The target is a PAS domain S-box-containing protein from Methylobacteriaceae.

Target sequence: MPVRSEEHGPGGIAPGLLQAAVEASGEAILITSAELDEPGPRIEYANPAFTDMTGYELAEVLGRSPRFLQGPRTDRAVLDQLRASLQAGEPARGEAVNYRKDGSTYMVEWLITPVHCGDSQITHWVSAQRDVTDRRGFEDRQSLMVRELHHRVKTLSRRSRPC

Starting binder sequence: QRERLILLQILIKILLFALKRKFRRLEKGDDDGVDEIDKLIKLLEEAIKELKKEMKDVTPDGDDDDDTVDELIREAEDLIDEVRRR

A model of the two together, with the target as the first chain:
């Protein structure tokens, strides 16, 4: 019987294992209730990586739907696909724009999976999330470096005829 | 008891996602996270052990609810074996 509603501290698992797993994963972790109807699932647990990433304090997010992180630049089609997957009881993977508390944006990559209790009823959704904004910026810089190298090679050699 | 079973499933799902991501990057040769992969495997093995132990407490005969959990365990053990072969 779950009696730890809002205050999800030490669970029924060895506390060191949970702490170490969350720390080793490097992921922002959310656990939500199962209900998908308005206003959506309610956050029952968030780890420090989530609060650091979003800029919200734990007390500000508990009981709320994660939808509060969305905004004008969040791709609607991605959100529709997410909803369809969750309604089907399926895991969902994707990425979209989220908004931090200060209004800045980040690109979140998520995996959301159902958790069942004993008789195959979904009881919770678990989400592992990453801020992939910096990876995207790094890939753009790599792409520019490769383009510059091609330019240098092209200017060094006389244009040879294709075979 | 059921809460513990749920939490262990969540834990394994988180570890599987992290391990798959790091292993995919290692296969591309651009990740120096071998130590983190070993750490994730160690944690995953411990979580699997705890889940198997908890399953005996909740369903001593291993009934139908175990199919979802058994599949999760098998997926996790298969990934560990695949990562270790490299």

Every structure and every binding outcome described here is computed; nobody has measured how tightly any of these designs binds.

The first variant is R4E + R21F, two substitutions on the binder's helix 1. In the parent, which here is the starting design, R4 touches the target's G12 and hydrogen-bonds to its backbone, while R21 forms a salt bridge with the target's E27 and also lies near R130, a like charge. Here's my read on R4E + R21F: probably a large loss in predicted affinity, so the parent stays as it was. The model gives no trustworthy placement for either new side chain. One plausible contributor is that phenylalanine has no charge with which to answer E27, but the pair can't be separated.

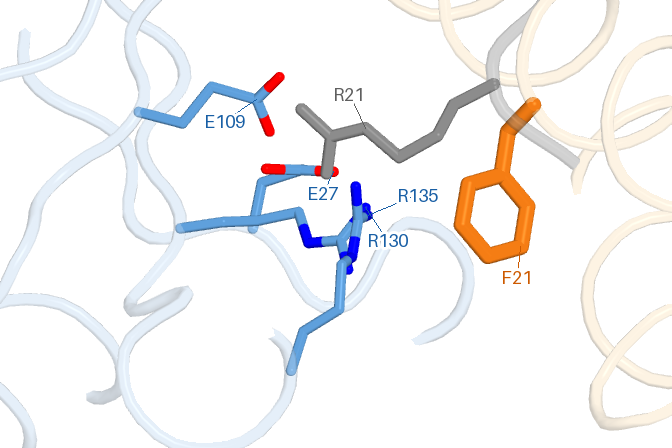
R21F near the target's E27, E109 and R130, with the old side chain in gray, the new one in orange and the target's residues in blue. In every panel, a dashed line is a polar contact in that particular model; the discussion ignores those that don't recur across predictions.

The next variant, L11I + R21E, returns to R21 and adds a second helix 1 position. The parent's L11 rests against the target's L17 and L18; R21 has the E27 salt bridge just described. L11I + R21E appears to impair predicted binding to the target, and the parent is kept. Again the new side chains can't be placed with confidence. Glutamate at 21 would bring a negative charge toward the negative E27, which may be part of the problem, though L11I changes at the same time.

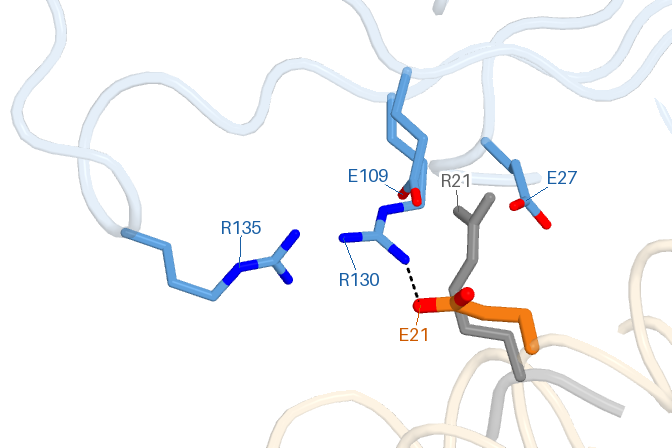
R21E near the target's E27, E109 and R130.

L40Y + E46D moves to helix 2. L40 packs against the target's A24, and E46 only grazes L17. In terms of binding the target, L40Y + E46D presumably makes the binder on par with the parent, which is retained. The pose shifts: Y40 now meets S25, D46 has no lasting contact, and F17 gains S127, while L11 loses L17, L15 loses A21 and A18 loses S25. Perhaps these gains and losses roughly cancel, with tyrosine still large enough to cover some surface at this edge.

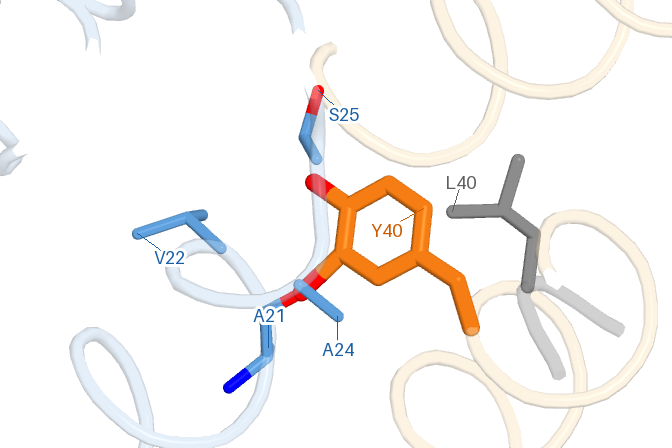
L40Y beside the target's A24 and S25.

E3M + I6P goes back to helix 1. E3 makes only slight contact with the target's M1, whereas I6 is well buried against V115, C117 and H124. Next to the parent, the E3M + I6P variant is predicted to bind the target worse, and it is dropped. No reliable pose shows where the new residues end up. A likely factor is proline itself: it lacks the backbone N–H that a helix normally uses for hydrogen bonding, so it tends to disrupt a helix from within.

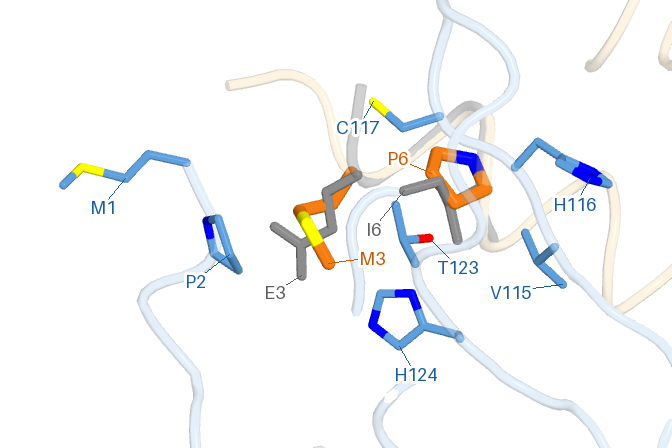
E3M and I6P near the target's M1, V115, C117 and H124.

L7M + L11V alters two neighboring turns of helix 1. In the parent, L7 touches the target's I13, and L11 covers L17 and L18. In the model, L7M + L11V renders the binder far stickier toward the target, so this variant becomes the new parent, with M7 and V11 carried forward. M7 now reaches A14 and L18, and V11 keeps both of its leucine contacts. Both new side chains remain nonpolar, which suits this greasy patch, but the contacts don't explain so large a predicted gain, nor which substitution matters more.

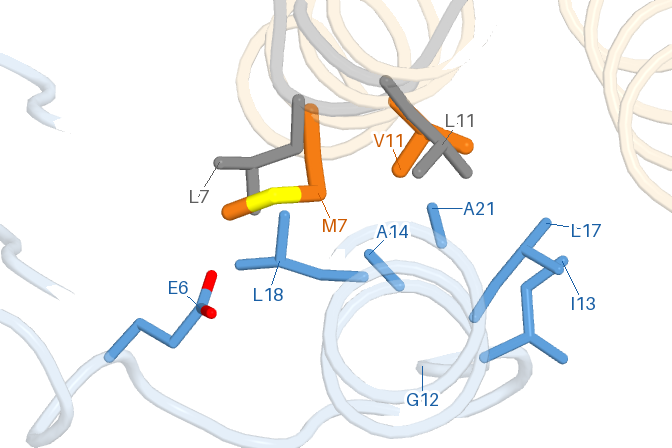
L7M and L11V against the target's I13, A14, L17 and L18.

M7T + K13V builds on that design, again in helix 1. M7 touches the target's A14 and L18; K13 hydrogen-bonds to the backbone of P114 and packs against V115. As a variant of the parent, M7T + K13V is predicted to be a stronger binder of the target, a plain gain, and T7 and V13 are carried forward. T7 merely brushes A14, while V13 settles on T113 and V126, and F17 picks up I112. Valine's nonpolar side chain plausibly suits V126 better than a charged lysine would, though the two substitutions are tested only together.

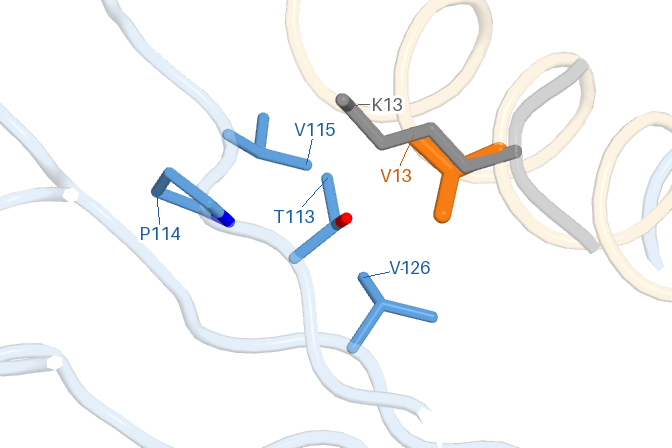
K13V beside the target's T113, V115 and V126.

R25Y + T68W touches the end of helix 1 and the start of helix 3. R25 sits near the target's R130, a like charge, and T68 packs against H116. Here's my read on R25Y + T68W: probably a large loss in predicted affinity, and the parent stands. The binder shifts. W68 now leans on S160, Y25 finds no steady partner, and new contacts appear from R2 to C163, Q9 to S157 and L16 to L149. Meanwhile V11 loses L17 and L18, and I14 loses A21. Tryptophan's bulk may help force the move, and easing the R25–R130 repulsion evidently doesn't compensate.

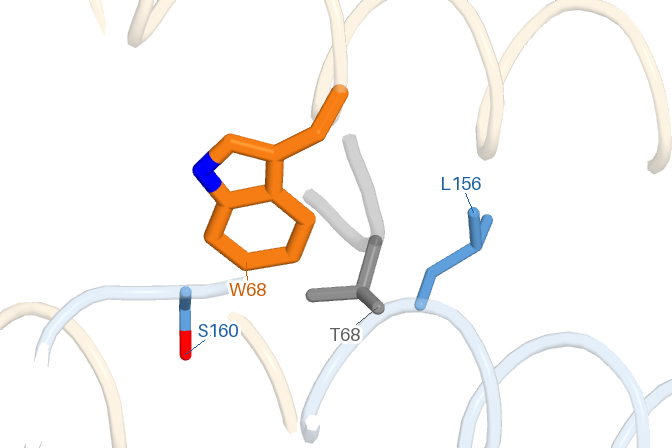
T68W next to the target's S160.

L43N + D65E pairs a helix 2 position with one in the loop before helix 3. L43 packs on the target's A20; D65 lies near D119, another negative charge. L43N + D65E appears to impair predicted binding to the target, so neither substitution is kept. N43 makes only slight contact with A24 and no longer covers A20, while E65 stays weakly near D119 with the same charge. A polar asparagine is probably a poor stand-in for leucine beside alanines, although D65E can't be formally cleared.

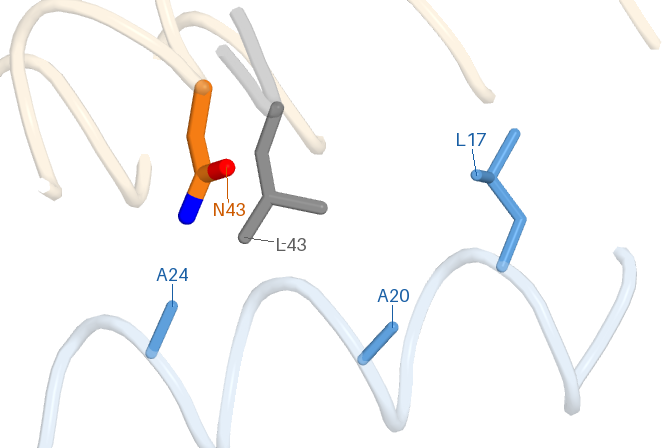
L43N near the target's A20 and A24.

I6M + K22M changes two more helix 1 residues. I6 packs on the target's C117 and T123, and K22 just grazes A24 and S25. In terms of binding the target, I6M + K22M presumably makes the binder inferior to the parent, which remains in place. M6 keeps T123 and gains H124 but gives up C117; M22 has no lasting contact; L8 gains I13. These contacts are close to an even trade, so they don't really explain the predicted loss.

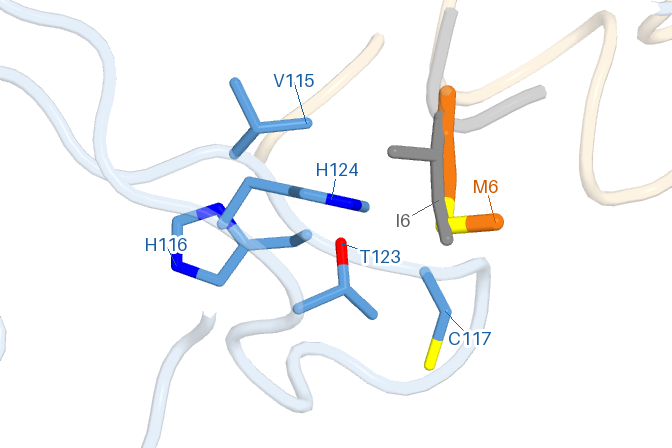
I6M near the target's C117, T123 and H124.

R4E + I10M brings back a substitution seen earlier, now in a different parent and with a different partner. Here R4 has no steady contact, and I10 packs on the target's I31, V115 and V126. Next to the parent, the R4E + I10M variant is predicted to bind the target better, a plain gain, and E4 and M10 are carried forward. E4 packs on G12 and A14 and hydrogen-bonds to the backbone of I13 and A14. M10 keeps its contacts and adds H124. Elsewhere T7 gains L18, L8 gains A14 and I14 gains V126. Methionine's long nonpolar side chain fits this mostly nonpolar surface, and glutamate can accept backbone hydrogen bonds, but the credit stays shared.

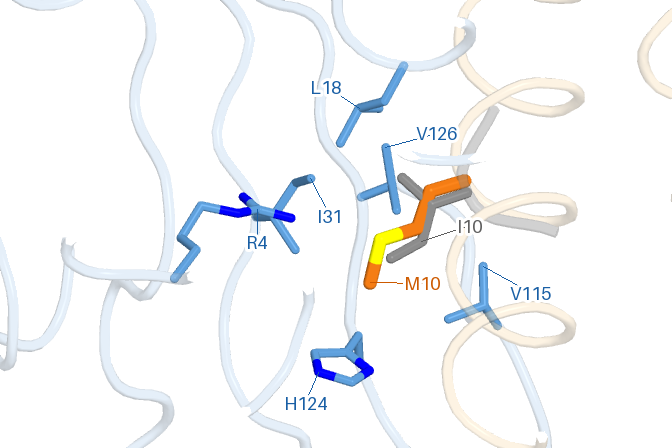
I10M against the target's I31, V115, H124 and V126.

R2K + E77V tests the start of helix 1 and a position in helix 3. R2 packs on the target's C117; E77 touches nothing steadily. In the model, R2K + E77V renders the binder no more or less sticky toward the target, and the parent is unchanged. K2 still grazes C117, V77 remains without a contact, and D65 now sits near the like-charged D119. Lysine preserves the positive charge, and E77 has no contact to lose, so a neutral prediction is unsurprising.

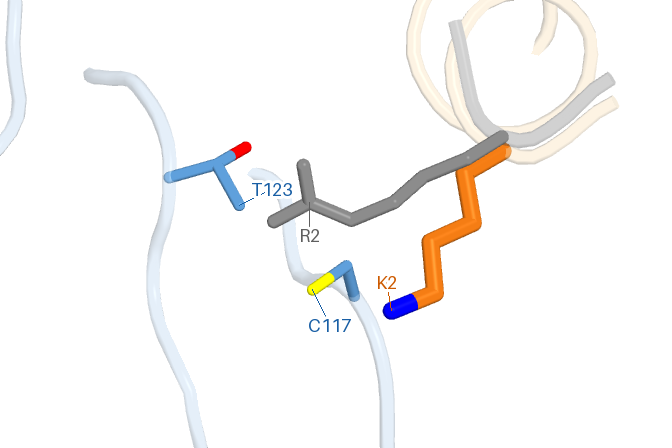
R2K near the target's C117.

F17W + T68S swaps one aromatic for another on helix 1 and trims a side chain on helix 3. F17 packs against the target's L111, I112, T113, V126, S127 and A128; T68 packs on H116 and hydrogen-bonds to it. As a variant of the parent, F17W + T68S is predicted to be an equally effective binder of the target, so the parent is kept. W17 holds all of F17's contacts, and S68 still packs on H116 without the hydrogen bond. I6 gains H124, while M10 loses V115 and R21 loses E109 and L111. A large aromatic side chain seems to be enough at 17.

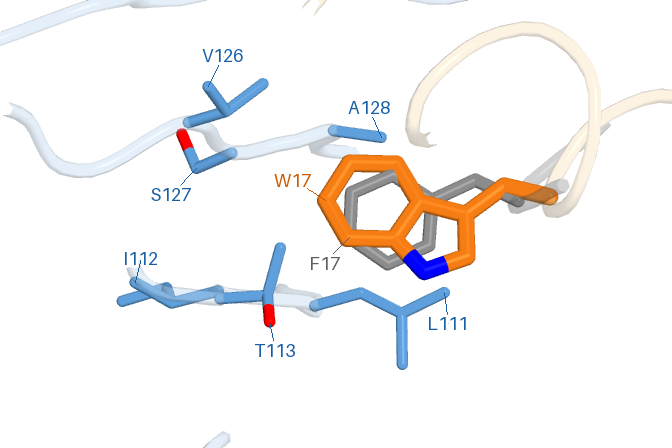
F17W over the target's L111, I112, T113, V126, S127 and A128.

I14V + L43I makes two conservative-looking changes, one each on helices 1 and 2. I14 packs on the target's A21, V22, I29 and V126, and L43 on A20. Here's my read on I14V + L43I: probably a loss in predicted affinity, and both substitutions are set aside. V14 lets go of V126 but holds the rest, and I43 no longer has a steady contact. Valine is smaller than isoleucine, which may explain the lost V126 contact; how the predicted loss divides between the two positions is unknown.

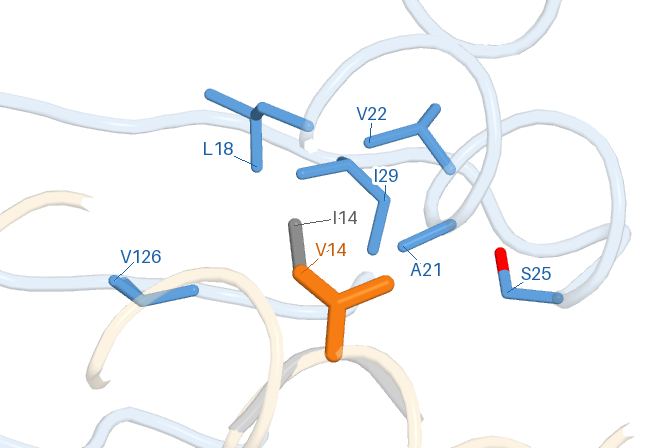
I14V near the target's A21, V22, I29 and V126.

R21K + E50Q keeps a positive charge on helix 1 and removes a negative one on helix 2. R21 forms salt bridges with the target's E27 and E109 and packs on E27, L111 and R130; E50 packs on I13. R21K + E50Q appears to have no effect on predicted binding to the target, and the parent stays. K21 retains the E27 salt bridge and its place beside R130 but loses E109 and L111, while Q50 still covers I13. The preserved charge opposite E27 may be what matters most here.

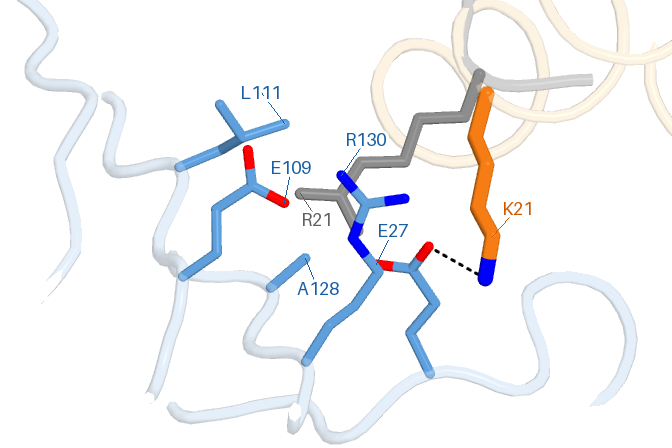
R21K near the target's E27, E109, L111 and R130.

E3K + T7M revisits two helix 1 positions. E3 only brushes the target's H8, and T7 packs on A14 and L18. In terms of binding the target, E3K + T7M presumably makes the binder on par with the parent, which is left as it was. K3 has no steady contact; M7 keeps A14 and exchanges L18 for P15. Farther along, R24 is no longer close to the like-charged R93. Position 7 seems able to use either side chain against A14, and position 3 has little contact to lose.

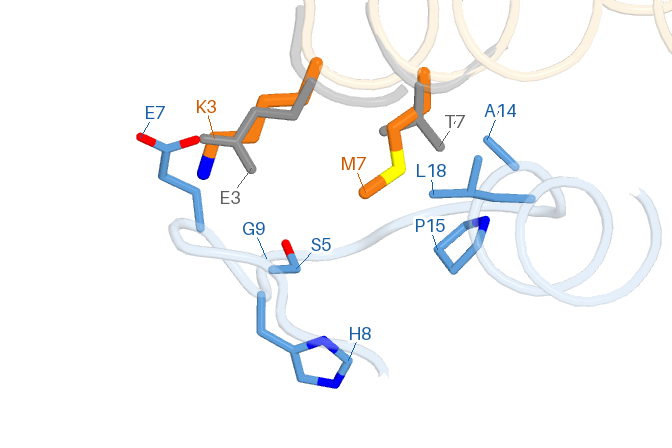
E3K and T7M near the target's H8, A14, P15 and L18.

The best design overall is therefore the parent that gained R4E + I10M. Relative to the starting design it carries R4E, L7T, I10M, L11V and K13V, and it is predicted to bind far better.

Final binder sequence: QREELITLQMVIVILLFALKRKFRRLEKGDDDGVDEIDKLIKLLEEAIKELKKEMKDVTPDGDDDDDTVDELIREAEDLIDEVRRR

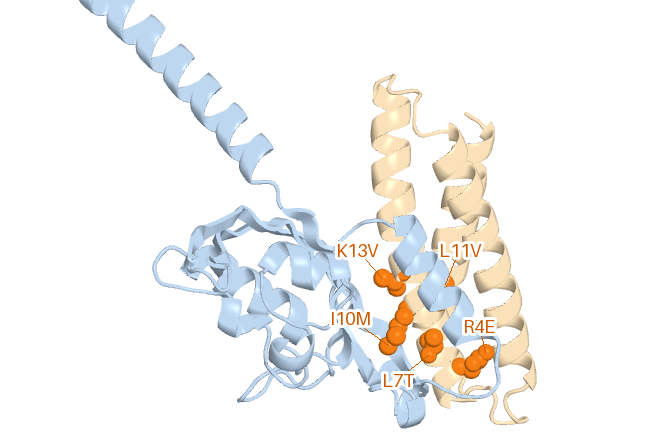
The whole final complex, with the target in pale blue, the binder in pale orange and the side chains that differ from the start as orange spheres.

What does this target want from a binder? The predictions favor a helix 1 that lays a mostly nonpolar face across the target. Binder positions 10, 11, 13 and 14 carry much of it, and the final design fills them with methionine, valine, valine and isoleucine. Position 17 wants a large aromatic: phenylalanine and tryptophan come out even. Position 6 is best left as isoleucine, since the variants with proline and methionine there are both predicted to be weaker, though each had a partner substitution. Position 7 is more forgiving, accepting threonine or methionine.

Charge matters at the edges. Position 21 favors a positive side chain facing the target's E27: lysine holds level, while the variants with phenylalanine or glutamate lose ground, again in pairs. Glutamate at 4 works alongside M10 in the later parent, but its earlier appearance with R21F means it isn't a proven gain by itself.

On helix 2, leucine at 43 looks worth keeping, as the variants with asparagine and isoleucine both fall behind, while position 40 tolerates tyrosine. On helix 3, position 68 seems to call for something small, threonine or serine, beside H116. The predictions advise against a proline inside helix 1, a negative charge facing E27 and, more tentatively, a bulky tryptophan at 68.